Student: The target is a DUF465 domain-containing protein: MNDYINRYQRQYKNALKTYEKLEKVKAEIDFKLKSNPVCSHLHKDLRTVNLDIKITLNEIEHIESHIHQHES
The starting nanobody is: EVQLVESGGGLVQPGGSLTLSCAASGSISRFPRLAWYRQAPGKKRELVAEIRLRGYTKYMDSVKGRFTISRDNAKNSVYLQMNSLRAEDTAVYYCAATRFIDSYDEEVHWGQGTLVTVSS

A model of the two together, with the target as the first chain:
Amino acid sequence: MNDYINRYQRQYKNALKTYEKLEKVKAEIDFKLKSNPVCSHLHKDLRTVNLDIKITLNEIEHIESHIHQHES
Amino acid sequence: EVQLVESGGGLVQPGGSLTLSCAASGSISRFPRLAWYRQAPGKKRELVAEIRLRGYTKYMDSVKGRFTISRDNAKNSVYLQMNSLRAEDTAVYYCAATRFIDSYDEEVHWGQGTLVTVSS
Repeated sequence: MNDYINRYQRQYKNALKTYEKLEKVKAEIDFKLKSNPVCSHLHKDLRTVNLDIKITLNEIEHIESHIHQHES
Repeated sequence: EVQLVESGGGLVQPGGSLTLSCAASGSISRFPRLAWYRQAPGKKRELVAEIRLRGYTKYMDSVKGRFTISRDNAKNSVYLQMNSLRAEDTAVYYCAATRFIDSYDEEVHWGQGTLVTVSS
């Protein structure tokens, strides 16, 4: 039981780290779009990073549900 | 780089309600853990409520059913709705935001606190 929760805690931290990195990439794209708002490459990169963020947030939600069940 | 400012504290009668607000100077959407703590005179600071990035909540036993934590990422704010207040809820309430820097480090940002006094 505790070893199972510890694995979920490690997965959680790793997923959150991934999310943080993706949000930094998104912020860089958003910044570049302010000075080049019609750049098709930046918009394509934005769509890619937004998809990756959605996937990572779904993983985080799954992990948080397991953590929540154990803590309740 | 993020600053947290609490508000909404004050004097209230037992059985009354207050809403505490915590305004962040930057985006809170990336903080996996937002929380309210409280510290009464002569006591250690204790976790009152926390909310996870995806909305899961945890409460200390004595406030369950009376307090509700929420987050509004669009307004960069965290709230604590406090109902059915009791004298034992008297404390300075602190907002906290936790961010993981890497696999080994975490960073906790604290507000200055807001005083809640529950008195007849």
How does it sit?

Tutor: Nothing here has been made or tested; structures and outcomes alike are predictions. Numbering runs sequentially along each chain. The binder lies against a helical surface, with CDR1 near target Leu16 and Glu20, CDR3 near target Lys13, and CDR2 along the target's acidic stretch from Glu61 to Glu71.

Student: If binder arginine 30 to lysine is the only edit, does predicted binding stay the same?

Tutor: Yes, about the same, so the start stays. Arg30 forms a salt bridge with target Glu20, whereas lysine only rests against it, suggesting that bridge matters little.

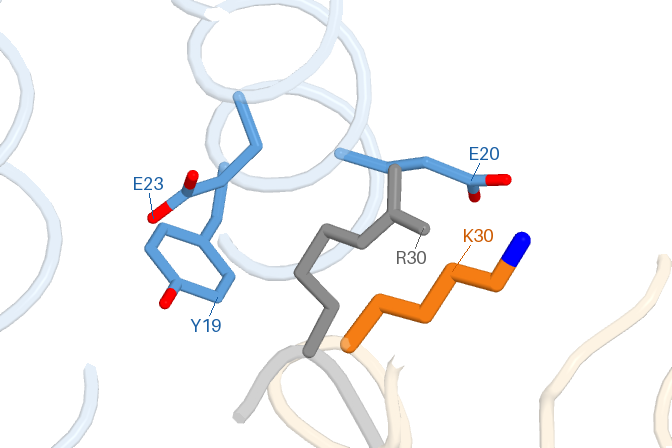
Arginine 30 (gray) to lysine (orange), with target Tyr19, Glu20 and Glu23 (blue). Each close-up shows one of several predicted models, with close polar atoms joined by dashes; the discussion ignores those that don't recur across predictions.

Student: Is leucine 53 to asparagine predicted to outperform the start?

Tutor: No, it falls far short. Leu53 lies against target Tyr19 and Ile60, and its backbone hydrogen-bonds to Glu64. The asparagine design has no reliable placement, perhaps because a polar amide suits that greasy patch poorly.

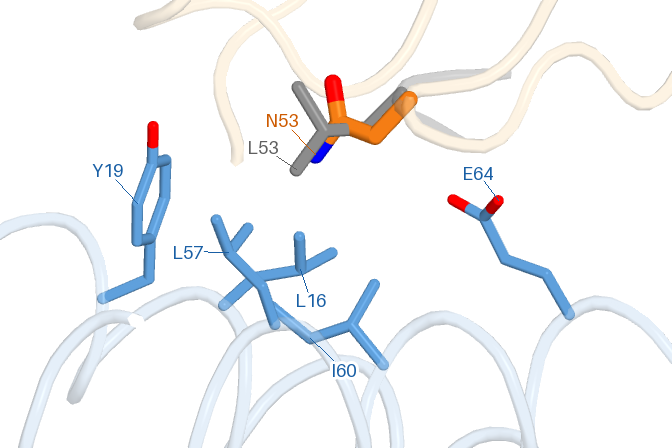
Leucine 53 to asparagine, overlaid on the earlier pose, with target Tyr19, Ile60 and Glu64.

Student: Does glycine 55 to asparagine make a stronger or weaker predicted binder?

Tutor: A much weaker one. Gly55 only grazes target Glu64, and the edited pose is uncertain, so contacts don't explain it. The loop may need glycine's backbone flexibility.

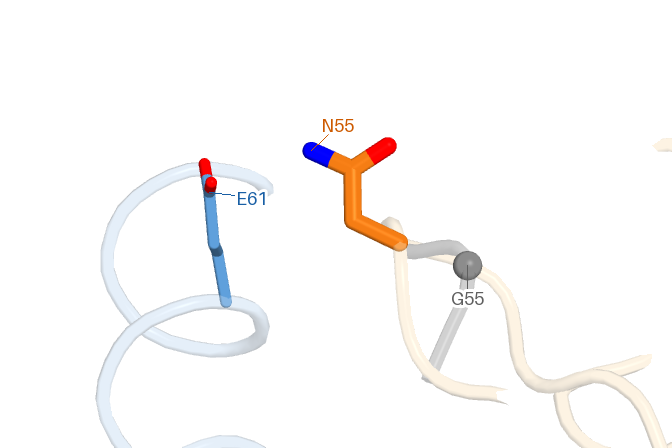
Glycine 55 to asparagine, with target Glu61.

Student: How would leucine 53 to phenylalanine, plus aspartate 102 to threonine, change the interaction?

Tutor: They are predicted to weaken it. Leu53 sits against target Tyr19 and Ile60, and Asp102 skims target Lys13 and Lys17; afterwards no dependable pose emerges. The ring may be too bulky, but either edit could be responsible.

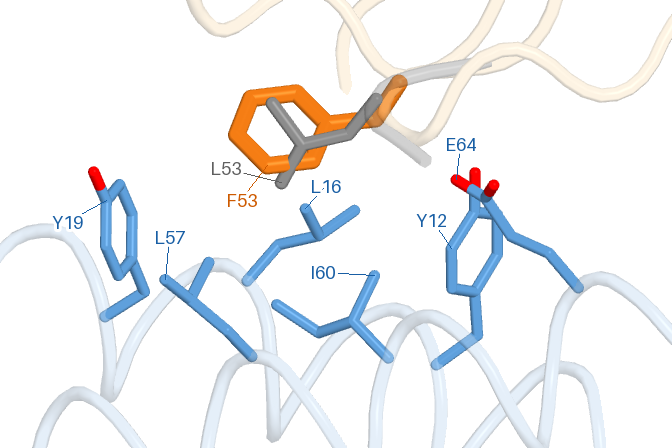
Leucine 53 to phenylalanine, with target Tyr19, Ile60 and Glu64.

Student: Do serine 29 to lysine and phenylalanine 100 to isoleucine give better predicted affinity?

Tutor: Yes, and this becomes the best design so far. Ser29 hardly reaches target Tyr19, whereas Lys29 forms a salt bridge with target Glu23. Ile100 keeps phenylalanine's contact with target Lys13 and adds Leu16, though binder Leu53 loses target Ile60. Charge pairing, hydrophobic fit or both could account for the gain.

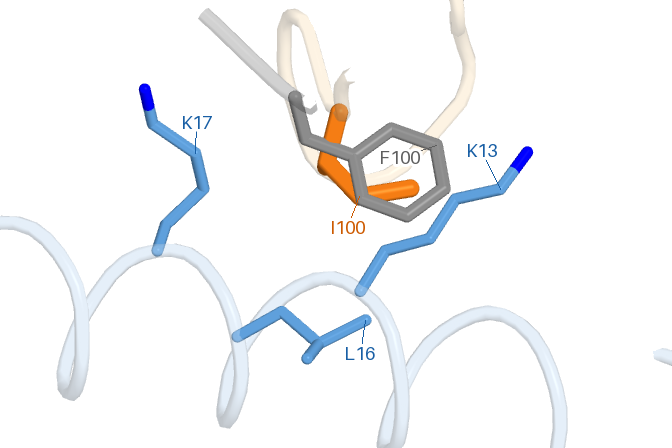
Phenylalanine 100 to isoleucine, with target Lys13, Leu16 and Lys17.

Student: Suppose tyrosine 104 to aspartate is added. Is binding predicted to drop?

Tutor: No, it is predicted to rise, and the edit carries forward. Tyr104 leans on target Arg10; Asp104 instead makes a salt bridge with target Lys17 and a backbone hydrogen bond with Lys13. An acid seems to suit this basic patch, even though binder Ile100 loses target Leu16.

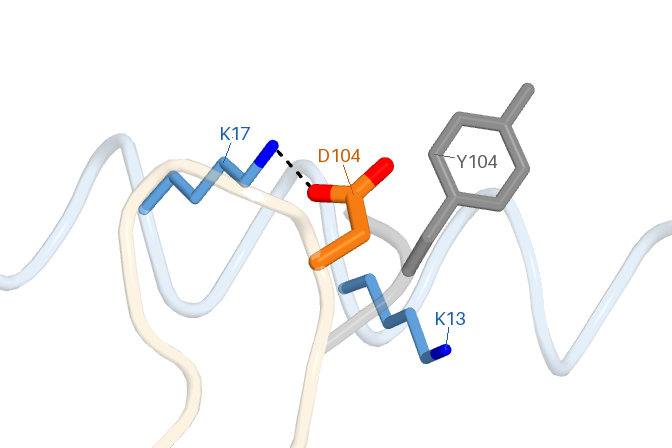
Tyrosine 104 to aspartate, the old binder overlaid on the new pose, with target Lys13 and Lys17.

Student: With arginine 54 to glutamate as the only difference, does predicted binding hold?

Tutor: No, it falls sharply. Arg54 lies across target Leu57, Ile60, Glu61 and Glu64, pairing its charge with Glu61. The glutamate design cannot be placed with confidence, plausibly because those acids repel it.

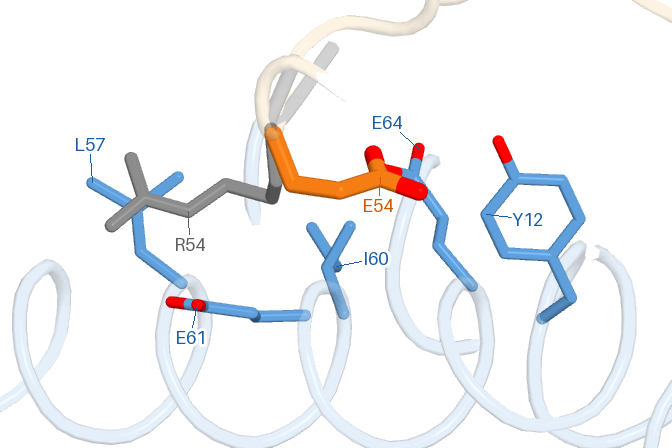
Arginine 54 to glutamate, overlaid on the earlier pose, with target Glu61 and Glu64.

Student: Is aspartate 102 to serine expected to outperform the best design so far?

Tutor: No, it underperforms. Asp102 merely brushes target Lys17, as serine does Lys13. However, binder Asp104 loses its bonds to both lysines, and binder Arg99 nears the like-charged target Lys24. Despite some regained contacts elsewhere, this suggests Asp102 helps position CDR3.

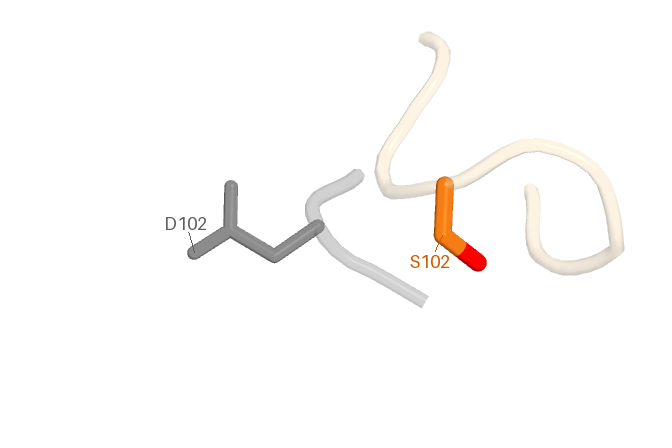
Aspartate 102 to serine, with no target residue close enough to draw.

Student: Is the design with arginine 30 to serine a stronger or weaker predicted binder?

Tutor: A stronger one, and it becomes the best design so far. Arg30 contacts target Tyr19, Glu20 and Glu23, with a salt bridge to Glu20; serine just touches Tyr19 and Glu20. Those losses don't explain the gain, though a small residue may fit more easily.

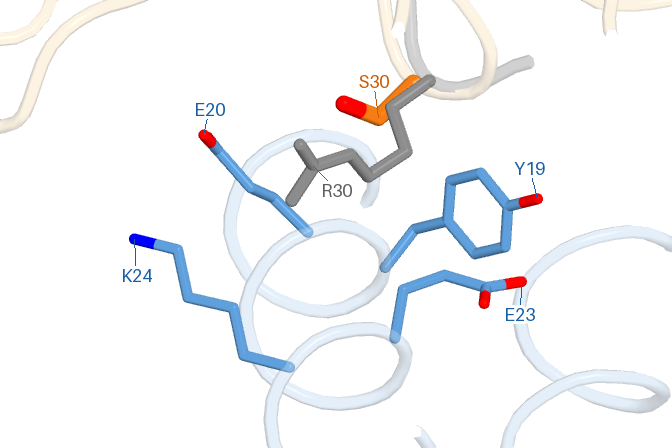
Arginine 30 to serine, with target Tyr19, Glu20, Glu23 and Lys24.

Student: What would arginine 54 to leucine do to the interaction?

Tutor: It is predicted to weaken it greatly. Leucine still meets target Ile60, Glu61 and Glu64 but gives up Leu57 and the Glu61 salt bridge. Binder Asp104 also loses its bonds. Hydrophobic contact alone apparently cannot replace arginine's reach and charge.

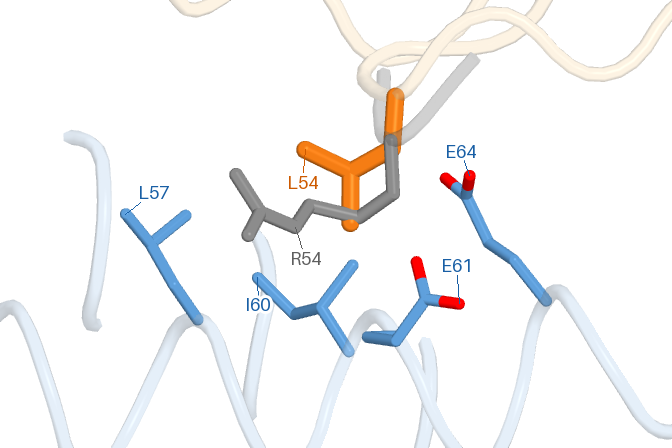
Arginine 54 to leucine, with target Leu57, Ile60, Glu61 and Glu64.

Student: Does arginine 54 to leucine together with aspartate 104 to serine improve predicted affinity?

Tutor: No, it is far poorer than for the best design so far. The salt bridges to target Glu61 and Lys17 both vanish, and Ser104 scarcely meets target Lys13. A new bridge from binder Glu106 to that lysine evidently doesn't compensate.

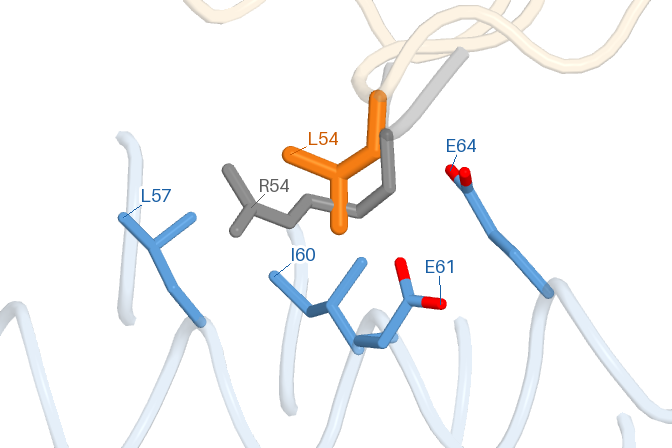
Arginine 54 to leucine in the paired design, with target Leu57, Ile60, Glu61 and Glu64.

Student: Assume isoleucine 101 to leucine. Is binding predicted to fall?

Tutor: No, it is predicted to stay level, and the edit isn't kept. Both of these similar side chains only graze target Lys17.

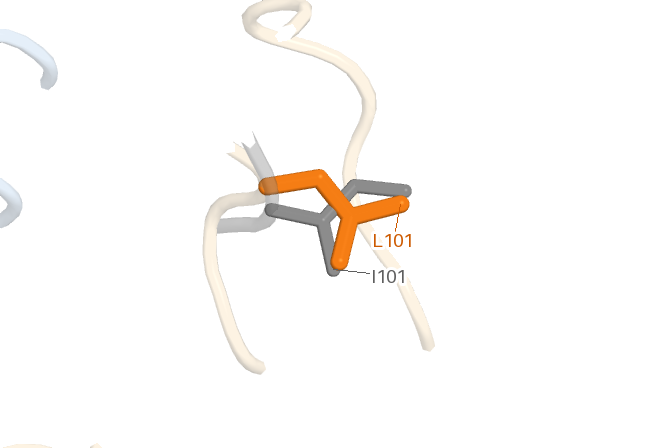
Isoleucine 101 to leucine, with no target residue close enough to draw.

Student: Would arginine 52 to threonine and arginine 54 to isoleucine leave predicted binding unchanged?

Tutor: No, it drops steeply. Arg52 hydrogen-bonds to target Tyr12 and forms a salt bridge with Glu71; threonine trades these for a hydrogen bond to Glu64. Ile54 loses target Leu57 and the Glu61 bridge. Binder Lys58 picks up target Glu71, but removing both positive charges probably costs more.

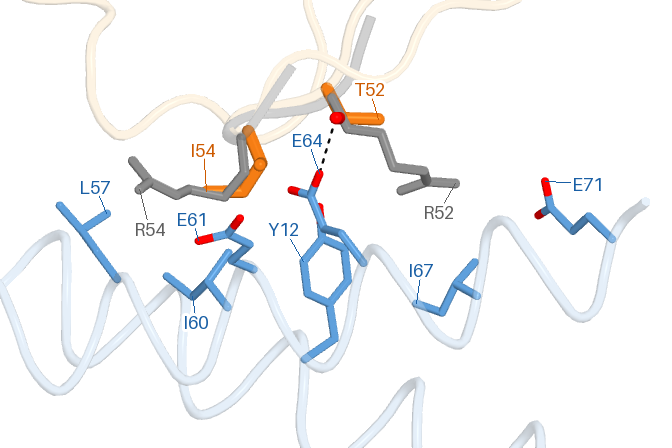
Arginine 52 to threonine and arginine 54 to isoleucine, with target Tyr12, Glu61, Glu64 and Glu71.

Student: Are arginine 52 to histidine and tyrosine 56 to histidine predicted to beat the best design so far?

Tutor: No, they fall far behind. His52 touches target His68 but lacks arginine's links to Tyr12, Glu64 and Glu71. Tyr56 covers target Glu61, Glu64, Ser65 and His68, while the smaller histidine keeps only Glu64 and His68. The two effects can't be separated.

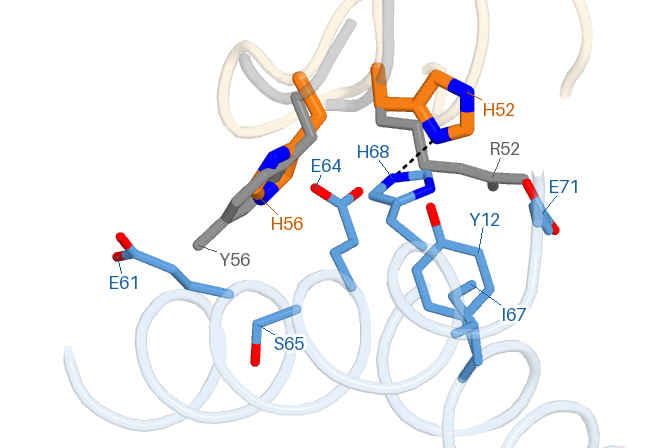
Arginine 52 and tyrosine 56 each to histidine, with target Tyr12, Glu64, His68 and Glu71.

Student: Do arginine 54 to lysine and tyrosine 56 to arginine make a stronger or weaker predicted binder?

Tutor: A far weaker one. Lys54 touches target Leu57 and Glu61 without the salt bridge or the backbone bond to Glu64, and Arg56 retains only target Ser65 and His68. Binder Arg52 and Leu53 lose hydrogen bonds too. Positive charge alone seems insufficient here.

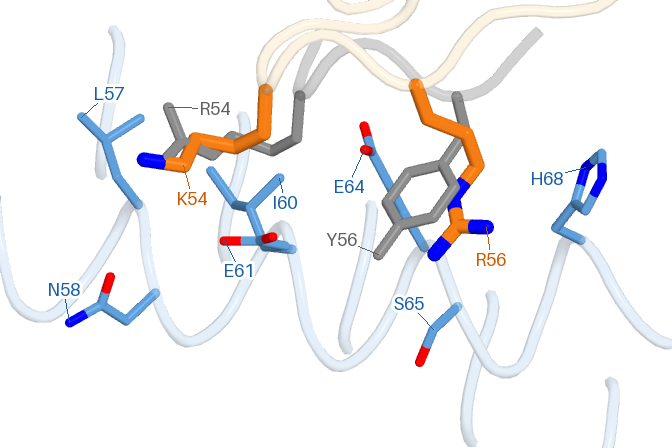
Arginine 54 to lysine and tyrosine 56 to arginine, with target Glu61, Glu64, Ser65 and His68.

Student: How would isoleucine 100 to aspartate affect the interaction?

Tutor: It is expected to weaken it. Ile100 nestles against target Lys13 and Lys17, while aspartate makes no lasting contact, and binder Asp104 loses its bonds to both. This position probably meets the lysines' hydrocarbon stems, which suit a nonpolar partner.

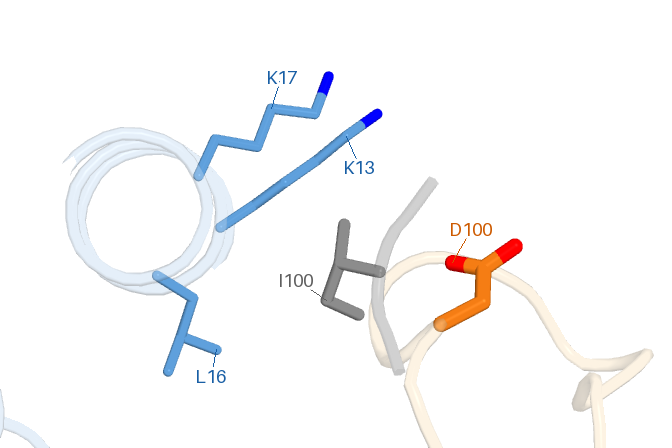
Isoleucine 100 to aspartate, with target Lys13, Leu16 and Lys17.

Student: Does proline 32 to methionine give better predicted affinity?

Tutor: No, about equal, so proline stays. Methionine keeps the contact with target Leu16 and also reaches Tyr12, with no evident benefit.

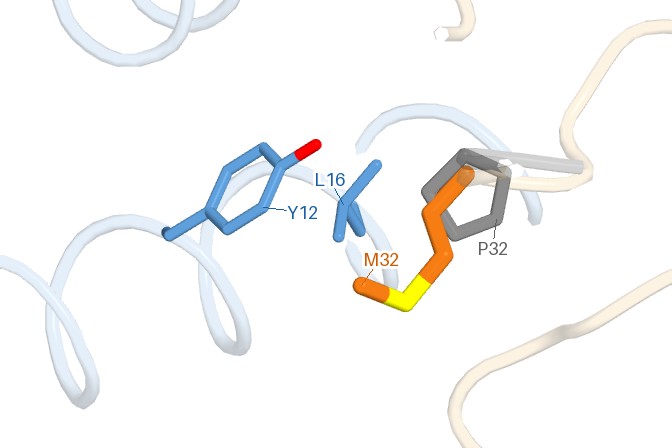
Proline 32 to methionine, with target Tyr12 and Leu16.

Student: Which design is best overall?

Tutor: The one carrying Lys29, Ser30, Ile100 and Asp104: EVQLVESGGGLVQPGGSLTLSCAASGSIKSFPRLAWYRQAPGKKRELVAEIRLRGYTKYMDSVKGRFTISRDNAKNSVYLQMNSLRAEDTAVYYCAATRIIDSDDEEVHWGQGTLVTVSS
It is predicted to bind far better than the start, with moderate confidence in the modelled interface.

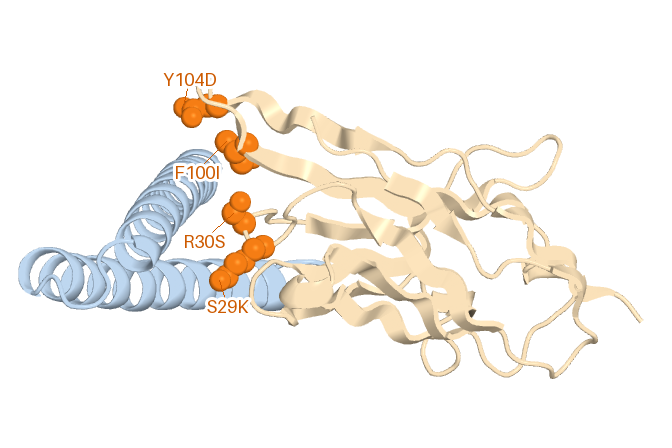
The final complex, with the target pale blue, the binder pale orange and the side chains that differ from the start as orange spheres.

Student: What does this target want from a binder?

Tutor: The predictions favor a CDR2 that matches the acidic stretch in shape as well as charge: Arg54 pairing with target Glu61, leucine at 53 against target Tyr19, and glycine at 55. Binder Arg52 and Tyr56 also look important, though that evidence comes only from paired edits. Facing target Lys13 and Lys17, they favor a nonpolar residue at 100 and aspartates at 102 and 104. In CDR1, they favor a small serine at 30 and possibly lysine at 29, opposite target Glu23. They argue against replacing Arg54, putting asparagine at 53 or 55, or placing an acid at 100 simply because lysines are nearby.